# Designing a minibinder for the glycine cleavage system transcriptional activator

The target is the glycine cleavage system transcriptional activator of Enterobacteriaceae, possibly just one domain of it. The site comprises a strand near its N-terminus, its C-terminal helix and neighbouring surfaces.

Target sequence: MDPAAEGHDYTIRFGNGAWHESDAELIFSAPHAPLCSPAIAEQLQQPDDVHRFTLLRSFRRDEWSRWLDCAGGTPPSPSQPVMVFDTSLAMAEAAQLGAGVAIAPVCMFSRLLQSGALVQPFAAEITLGGYWLTRLQSRTETPAMQQFARWLLNTAAA

Starting binder, 66 residues: MSKKFEIDLEELKEAPGKSLDFVEDNADDSESLISILARALRKLAEEGDEEKKEYFAGIRILFALD

Here is the predicted structure of the unmutated complex.
Amino acid sequence: MDPAAEGHDYTIRFGNGAWHESDAELIFSAPHAPLCSPAIAEQLQQPDDVHRFTLLRSFRRDEWSRWLDCAGGTPPSPSQPVMVFDTSLAMAEAAQLGAGVAIAPVCMFSRLLQSGALVQPFAAEITLGGYWLTRLQSRTETPAMQQFARWLLNTAAA
Amino acid sequence: MSKKFEIDLEELKEAPGKSLDFVEDNADDSESLISILARALRKLAEEGDEEKKEYFAGIRILFALD
Repeated sequence: MDPAAEGHDYTIRFGNGAWHESDAELIFSAPHAPLCSPAIAEQLQQPDDVHRFTLLRSFRRDEWSRWLDCAGGTPPSPSQPVMVFDTSLAMAEAAQLGAGVAIAPVCMFSRLLQSGALVQPFAAEITLGGYWLTRLQSRTETPAMQQFARWLLNTAAA
Repeated sequence: MSKKFEIDLEELKEAPGKSLDFVEDNADDSESLISILARALRKLAEEGDEEKKEYFAGIRILFALD
């Protein structure tokens, strides 16, 4: 099961940077915030107002509790209605249709935010993860690999 | 349902658009942060000097996308 037998120098992955036996450098973070339809946004005046709606989330279970803690609200109760999605795109589509409030990477939806099809009602954002350049610690880093990583990190930041 | 695909940077020297088109075509999310990474690699292929492309040739990157 070790993909390293395939000869990869780097793997680009989403996560929090803590992979076993790997060195990781953040390429860019993907801050998350609540996104919803304009109609729902009109009913959201403070962070705790999100509890009035179905909370849309990924399989990562702590997204909403972390955002509410950051924004000064209270965590969801065990009885809080939620919907779980495999992708941020599907979650955002449900949010556009008024199914609830999504917690999603803001940068992925700039077009929808510009058009007003989605609204970000609160400025507070959390960093659940990002895209990382990872290398198995057993893979020797050559000077060319090091220079490439530096170039990629500098270019993606721009 | 993550997808995995690989780019060998040697490809940037000869057919710079092919491998990046493949990454973009196989990403689950066309407006994702992956397009930012693909644009960076495309910028190297189109605007990078030939010495840099030769220096990076042979570096292999697996995209384990979410």

All structures and binding effects here are inferred by computation, not measured. Each trial makes substitutions in the incumbent, the best design so far. Residues belong to the binder unless identified as the target's.

## Trial 1

Q: L37 rests against target I12 and I27, while A64 hydrogen-bonds to target I12, backbone to backbone. Would L37K with A64P outcompete the incumbent?

A: No, it is predicted to lose, and no reliable pose emerges. Lysine probably brings charge into a hydrophobic patch, and proline lacks the amide hydrogen used in strand pairing.

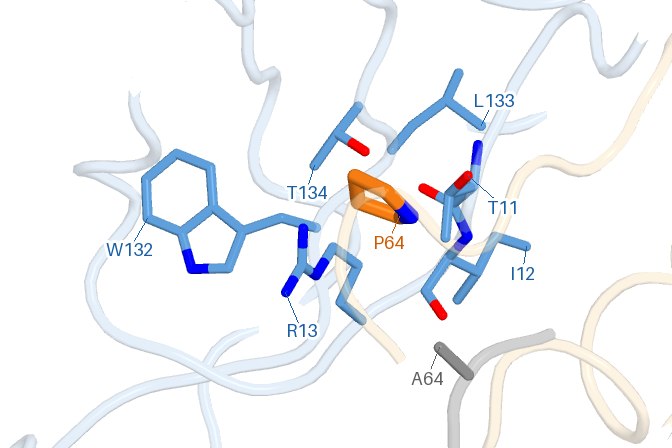
A64P is overlaid on the earlier pose near target T11, I12 and R13, with the old side chain gray, the new orange and the target blue. These views use one predicted model apiece and draw its polar contacts as dashes; only those that persist from model to model count as bonds in the text.

## Trial 2

Q: E6 hydrogen-bonds to target H8, and L33 touches target F28 and Y131. Are E6S and L33Y cause for concern?

A: No, predicted binding improves, and both are kept. S6 preserves the hydrogen bond, Y33 meets target M108 and Y131, and K4 gains a salt bridge to target D2. Removing negative charge near that aspartate may help, though neither substitution is isolated.

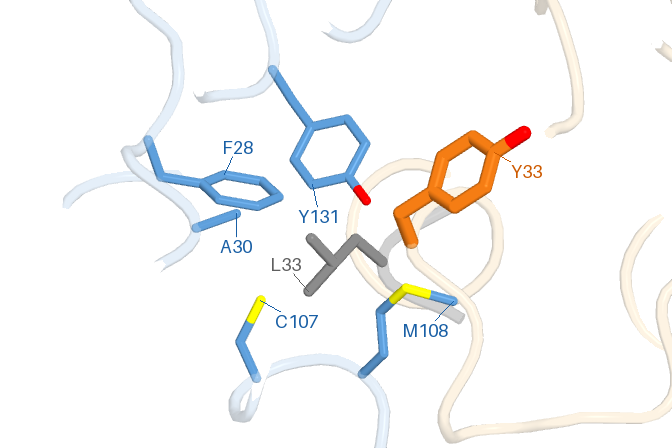
L33Y is shown beside target F28, M108 and Y131.

## Trial 3

Q: E31 grazes target M108, and Y33 contacts target M108 and Y131. Does E31M with Y33F gain or lose affinity?

A: Neither; predicted affinity is about the same, so the incumbent stays. M31 finds no lasting partner, while F33 meets target F28 and Y131. The tyrosine hydroxyl appears dispensable.

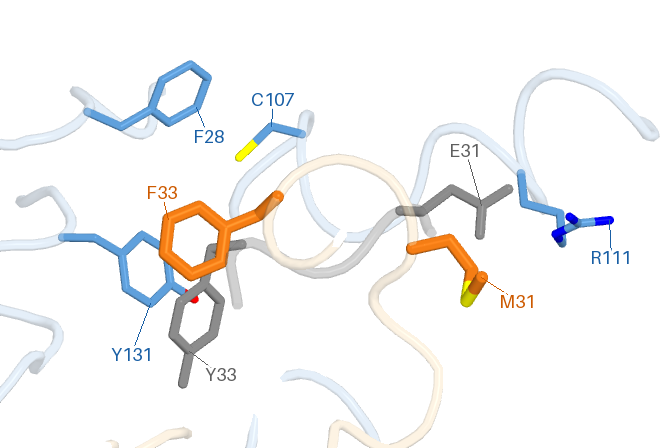
Y33F and E31M appear near target F28, R111 and Y131, with the old binder overlaid on the new pose.

## Trial 4

Q: D29 has no stable target contact, while Y33 lies against target M108 and Y131. Would D29E with Y33L outcompete the incumbent?

A: Plausibly not; they are modelled as evenly matched, and the incumbent stays. E29 remains free, and L33 returns to target F28 and Y131. Leucine seems adequate, hinting that E6S mattered in trial 2.

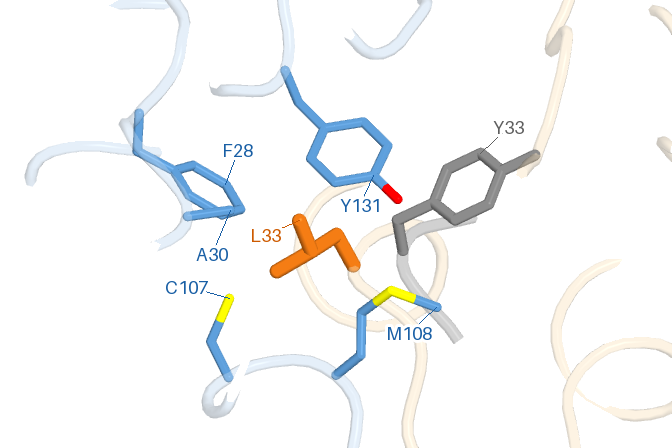
Y33L is shown with target F28, M108 and Y131.

## Trial 5

Q: Y33 touches target M108 and Y131, and K52, in helix 4, brushes target W151. Should we worry about Y33L with K52W?

A: Yes, binding is predicted to worsen, with no dependable pose. Since Y33L is tolerated in trial 4, suspicion falls on the bulky tryptophan, which may crowd the target helix.

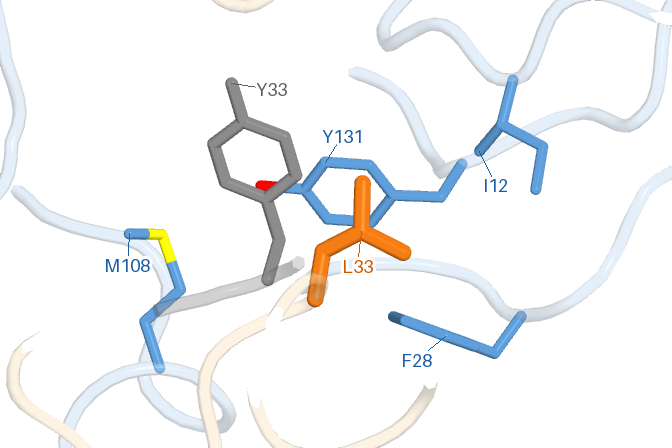
Y33L is overlaid on the earlier pose near target F28, M108 and Y131.

## Trial 6

Q: Y33 meets target M108 and Y131, and loop residue G58 skims target D9. Does Y33F with G58K gain or lose affinity?

A: It loses predicted affinity, and its placement is uncertain. Y33F is tolerated in trial 3, so G58K is the likelier cause, perhaps because the loop needs glycine's flexibility.

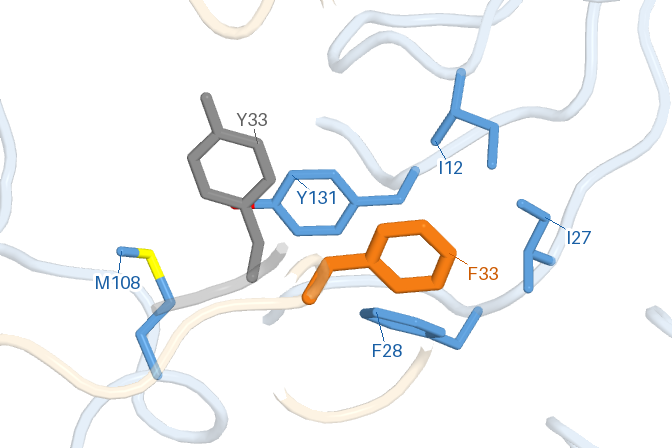
Y33F is overlaid on the earlier pose beside target F28, M108 and Y131.

## Trial 7

Q: L9, L41 and I59 surround target F148, and I36 grazes target F28. Would a variant with L9V, I36V, L41I and I59E outcompete the incumbent?

A: No, it is predicted to lose heavily, without a convincing pose. I59E may bury a charge among target Y10, M145 and F148, beside the target's acidic D9. The other substitutions could loosen packing.

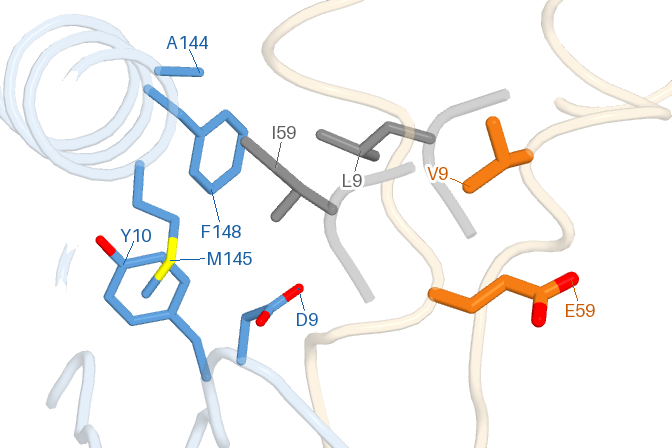
I59E and L9V are overlaid on the earlier pose near target D9, Y10 and F148.

## Trial 8

Q: S32 brushes target M108, and A64 pairs with the backbone of target I12. Do S32P and A64I put binding at risk?

A: No, they are expected to enhance it, and both carry forward. P32 settles against target M108, I64 adds contacts with target T11 and R13, and E31 now hydrogen-bonds to target Y131. Proline plausibly suits the start of helix 3, as branched isoleucine suits a strand.

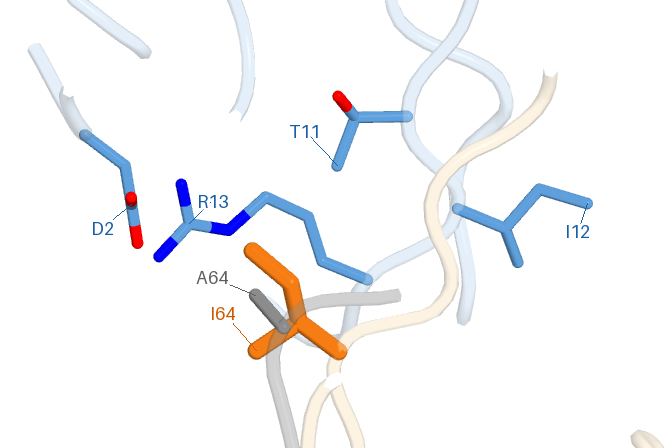
A64I is shown beside target T11, I12 and R13.

## Trial 9

Q: Loop residue E14 has no lasting target contact, and I36 only skims target F28. Does E14N with I36K gain or lose affinity?

A: It gains predicted affinity and becomes the incumbent. N14 stays free, while K36 lies against target F28 and A156 and hydrogen-bonds to the latter's backbone. Its positive charge may suit the C-terminal end of the target helix.

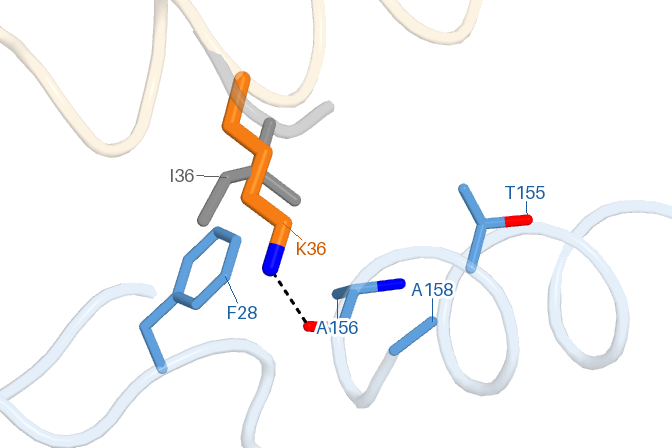
I36K is shown with target F28, T155 and A156.

## Trial 10

Q: L9 touches target F148, Y33 touches target F28, C107 and Y131, and L37 and F63 share target I12. Would a variant with L9I, Y33M, L37F and F63L outcompete the incumbent?

A: No, it is expected to lose. M33 misses target C107, F37 gives up leucine's contacts with target I27 and F28, and K36 loses its hydrogen bond. The larger ring at 37 may displace helix 3.

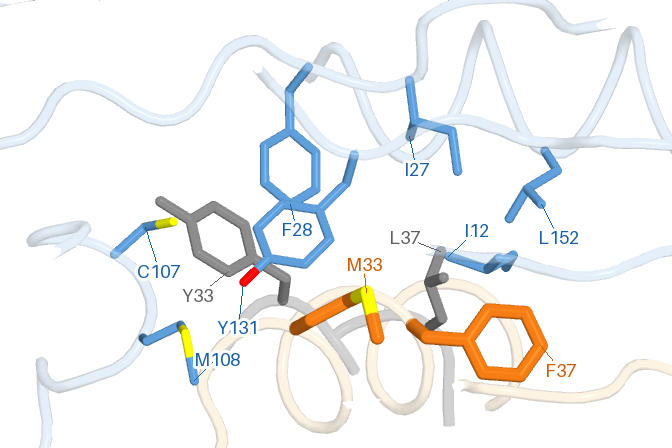
Y33M and L37F appear among target I12, I27, F28 and Y131.

## Trial 11

Q: K36 engages target F28 and A156, and G58 grazes target D9. Should K36R with G58N worry us?

A: Yes, predicted binding worsens sharply. R36 keeps the hydrogen bond to target A156 but no longer packs there. N58 still grazes target D9, while I59 loses target D9 and A144. Replacing glycine may again distort the loop, though these shifts hardly explain so large a drop.

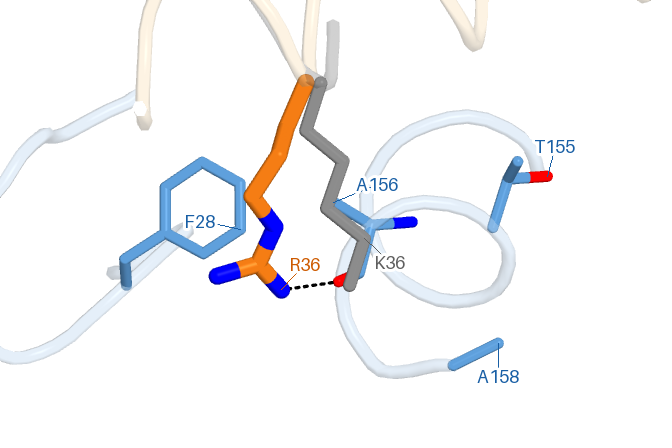
K36R is shown near target F28 and A156.

## Trial 12

Q: K4 pairs with target D2 and S6 with target H8, while L37 and I59 occupy patches around target I12 and F148, respectively. Does combining K4R, S6M, L37R and I59F gain or lose affinity?

A: Predicted affinity falls greatly, and no trustworthy pose remains. As in trial 1, charge at 37 is suspect, though F59 could also overfill its space.

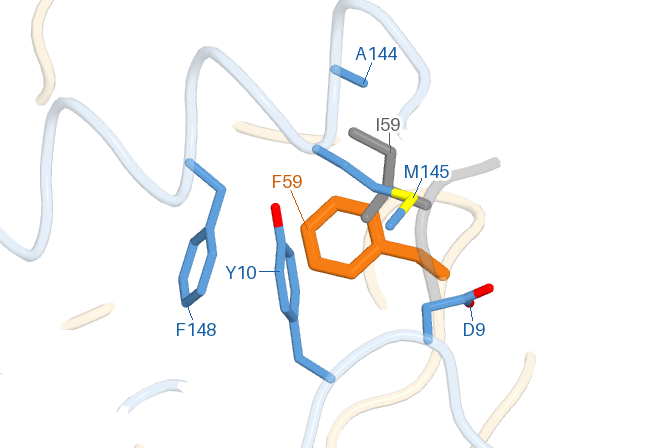
I59F is shown among target Y10, M145 and F148.

## Trial 13

Q: E31 hydrogen-bonds to target Y131, and P32 rests on target M108. Would E31Y with P32K outcompete the incumbent?

A: No, it is modelled as the weaker binder. Y31 holds no steady contact, and K32 merely brushes target C107. Losing both interactions probably loosens the start of helix 3.

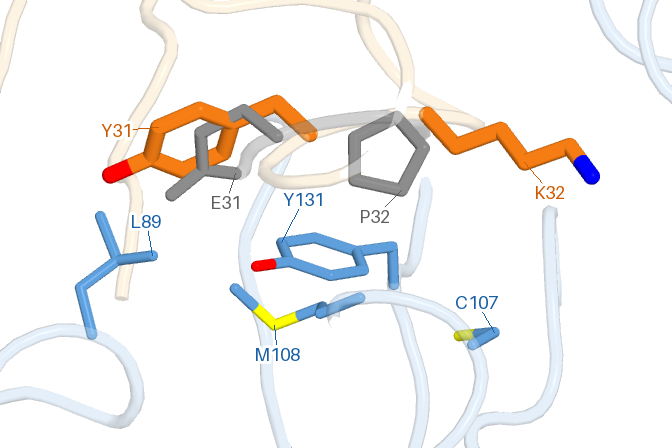
E31Y and P32K appear beside target C107, M108 and Y131.

## Trial 14

Q: Y55 touches target P143, A144 and Q147, and L62 touches target A4, H8 and T11. Are Y55L and L62F cause for concern?

A: No, computed binding improves, and both are adopted. L55 retains target A144 and Q147, F62 additionally reaches target D2 and A5, and D66 picks up target F14 and Y131. Either the broader ring or a better-fitting leucine could be responsible.

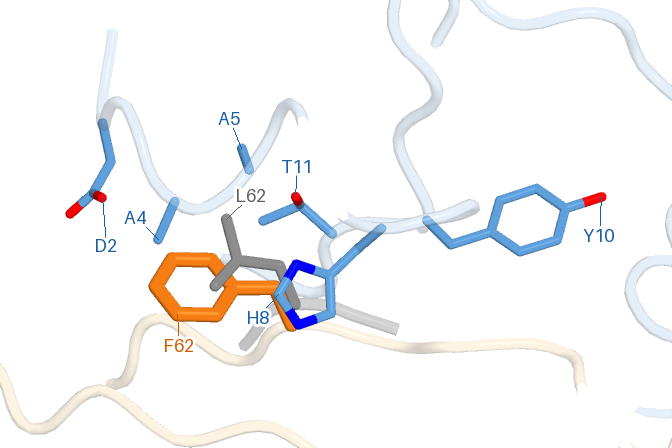
L62F is shown with target D2, A4, A5 and H8.

## Trial 15

Q: K52 lies against target W151, and I61 against target I12 and F148. Does K52E with I61V gain or lose affinity?

A: It loses a great deal of predicted affinity. E52 scarcely reaches target W151, whereas V61 keeps both partners and adds target Y10. Lysine's long, positively charged side chain probably suits the tryptophan ring better than glutamate does.

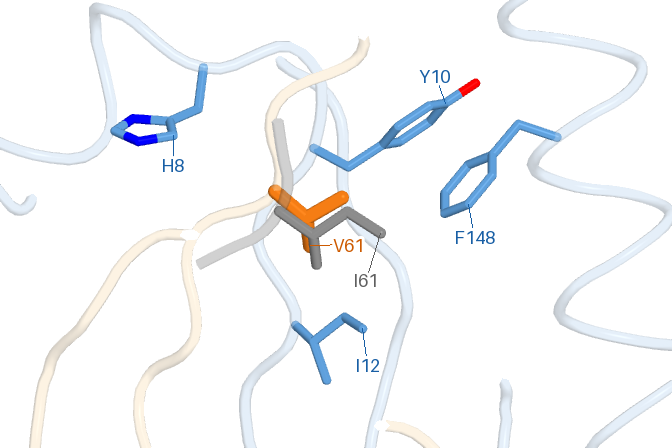
I61V is shown beside target Y10, I12 and F148.

## Trial 16

Q: K52 contacts target W151, and F62 spans target D2, A4, A5, H8 and T11. Would K52E with F62L outcompete the incumbent?

A: No, it is predicted to lose. E52 again slips from target W151, and L62 gives up target D2 and A5. The shared K52E is a plausible cause of this loss and the previous one.

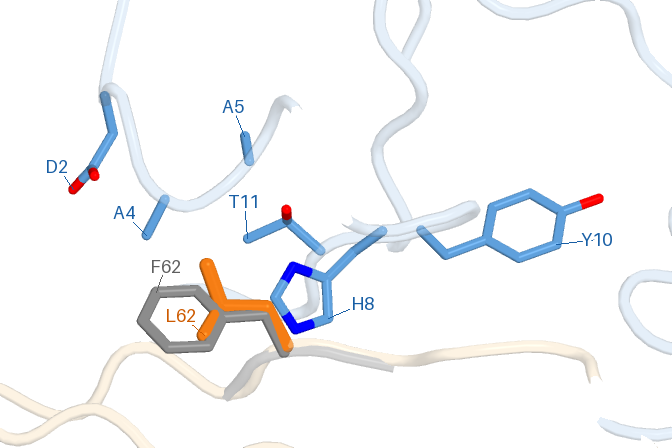
F62L is shown near target D2, A4, A5 and H8.

## Trial 17

Q: V23 has no stable target contact, E31 bonds to target Y131, and I61 and F62 line the target's first strand. Should we worry about combining V23I, E31D, I61V and F62L?

A: No, predicted binding improves, and all four are kept. I23 stays off the interface, D31 preserves the bond, V61 adds target Y10, and L62 loses target D2 and A5. These contacts do not clearly explain the gain, but tolerance of I61V and F62L here further implicates K52E in trials 15 and 16.

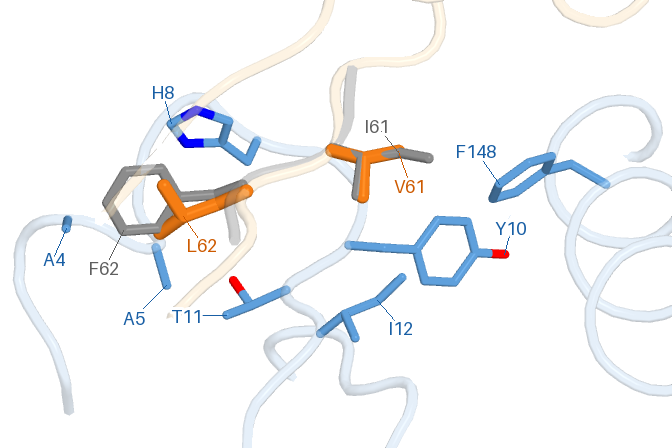
F62L and I61V appear with target H8, Y10, I12 and F148.

## What this target wants

Trial 17 gives the overall best design, predicted to bind far better than the start. It carries E6S, E14N, V23I, E31D, S32P, L33Y, I36K, Y55L, I61V and A64I.

Final sequence: MSKKFSIDLEELKNAPGKSLDFIEDNADDSDPYISKLARALRKLAEEGDEEKKELFAGIRVLFILD

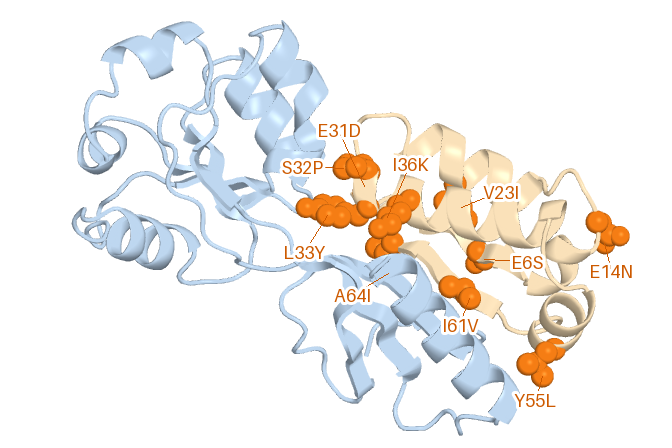
The final complex shows the target in pale blue and the binder in pale orange, with substituted side chains as orange spheres.

The predictions favor a binder strand, residues 60–64, paired with target D9–I12 and hydrophobic from 61 to 64. They also favor nonpolar packing: leucine at 37 against target I12, I27 and F28, and L9, L41, F56 and I59 around target F148 and W151.

At the edges, the favored designs have lysines at 36 and 52, serine at 6, proline at 32, and an acidic residue at 31 bonding to target Y131. Position 33 appears to accept tyrosine, phenylalanine or leucine.

The predictions argue against charge at 37 or 59, proline in the pairing strand, glutamate or tryptophan at 52, and replacing G58. Because the substitutions come in groups, each of these preferences remains an inference.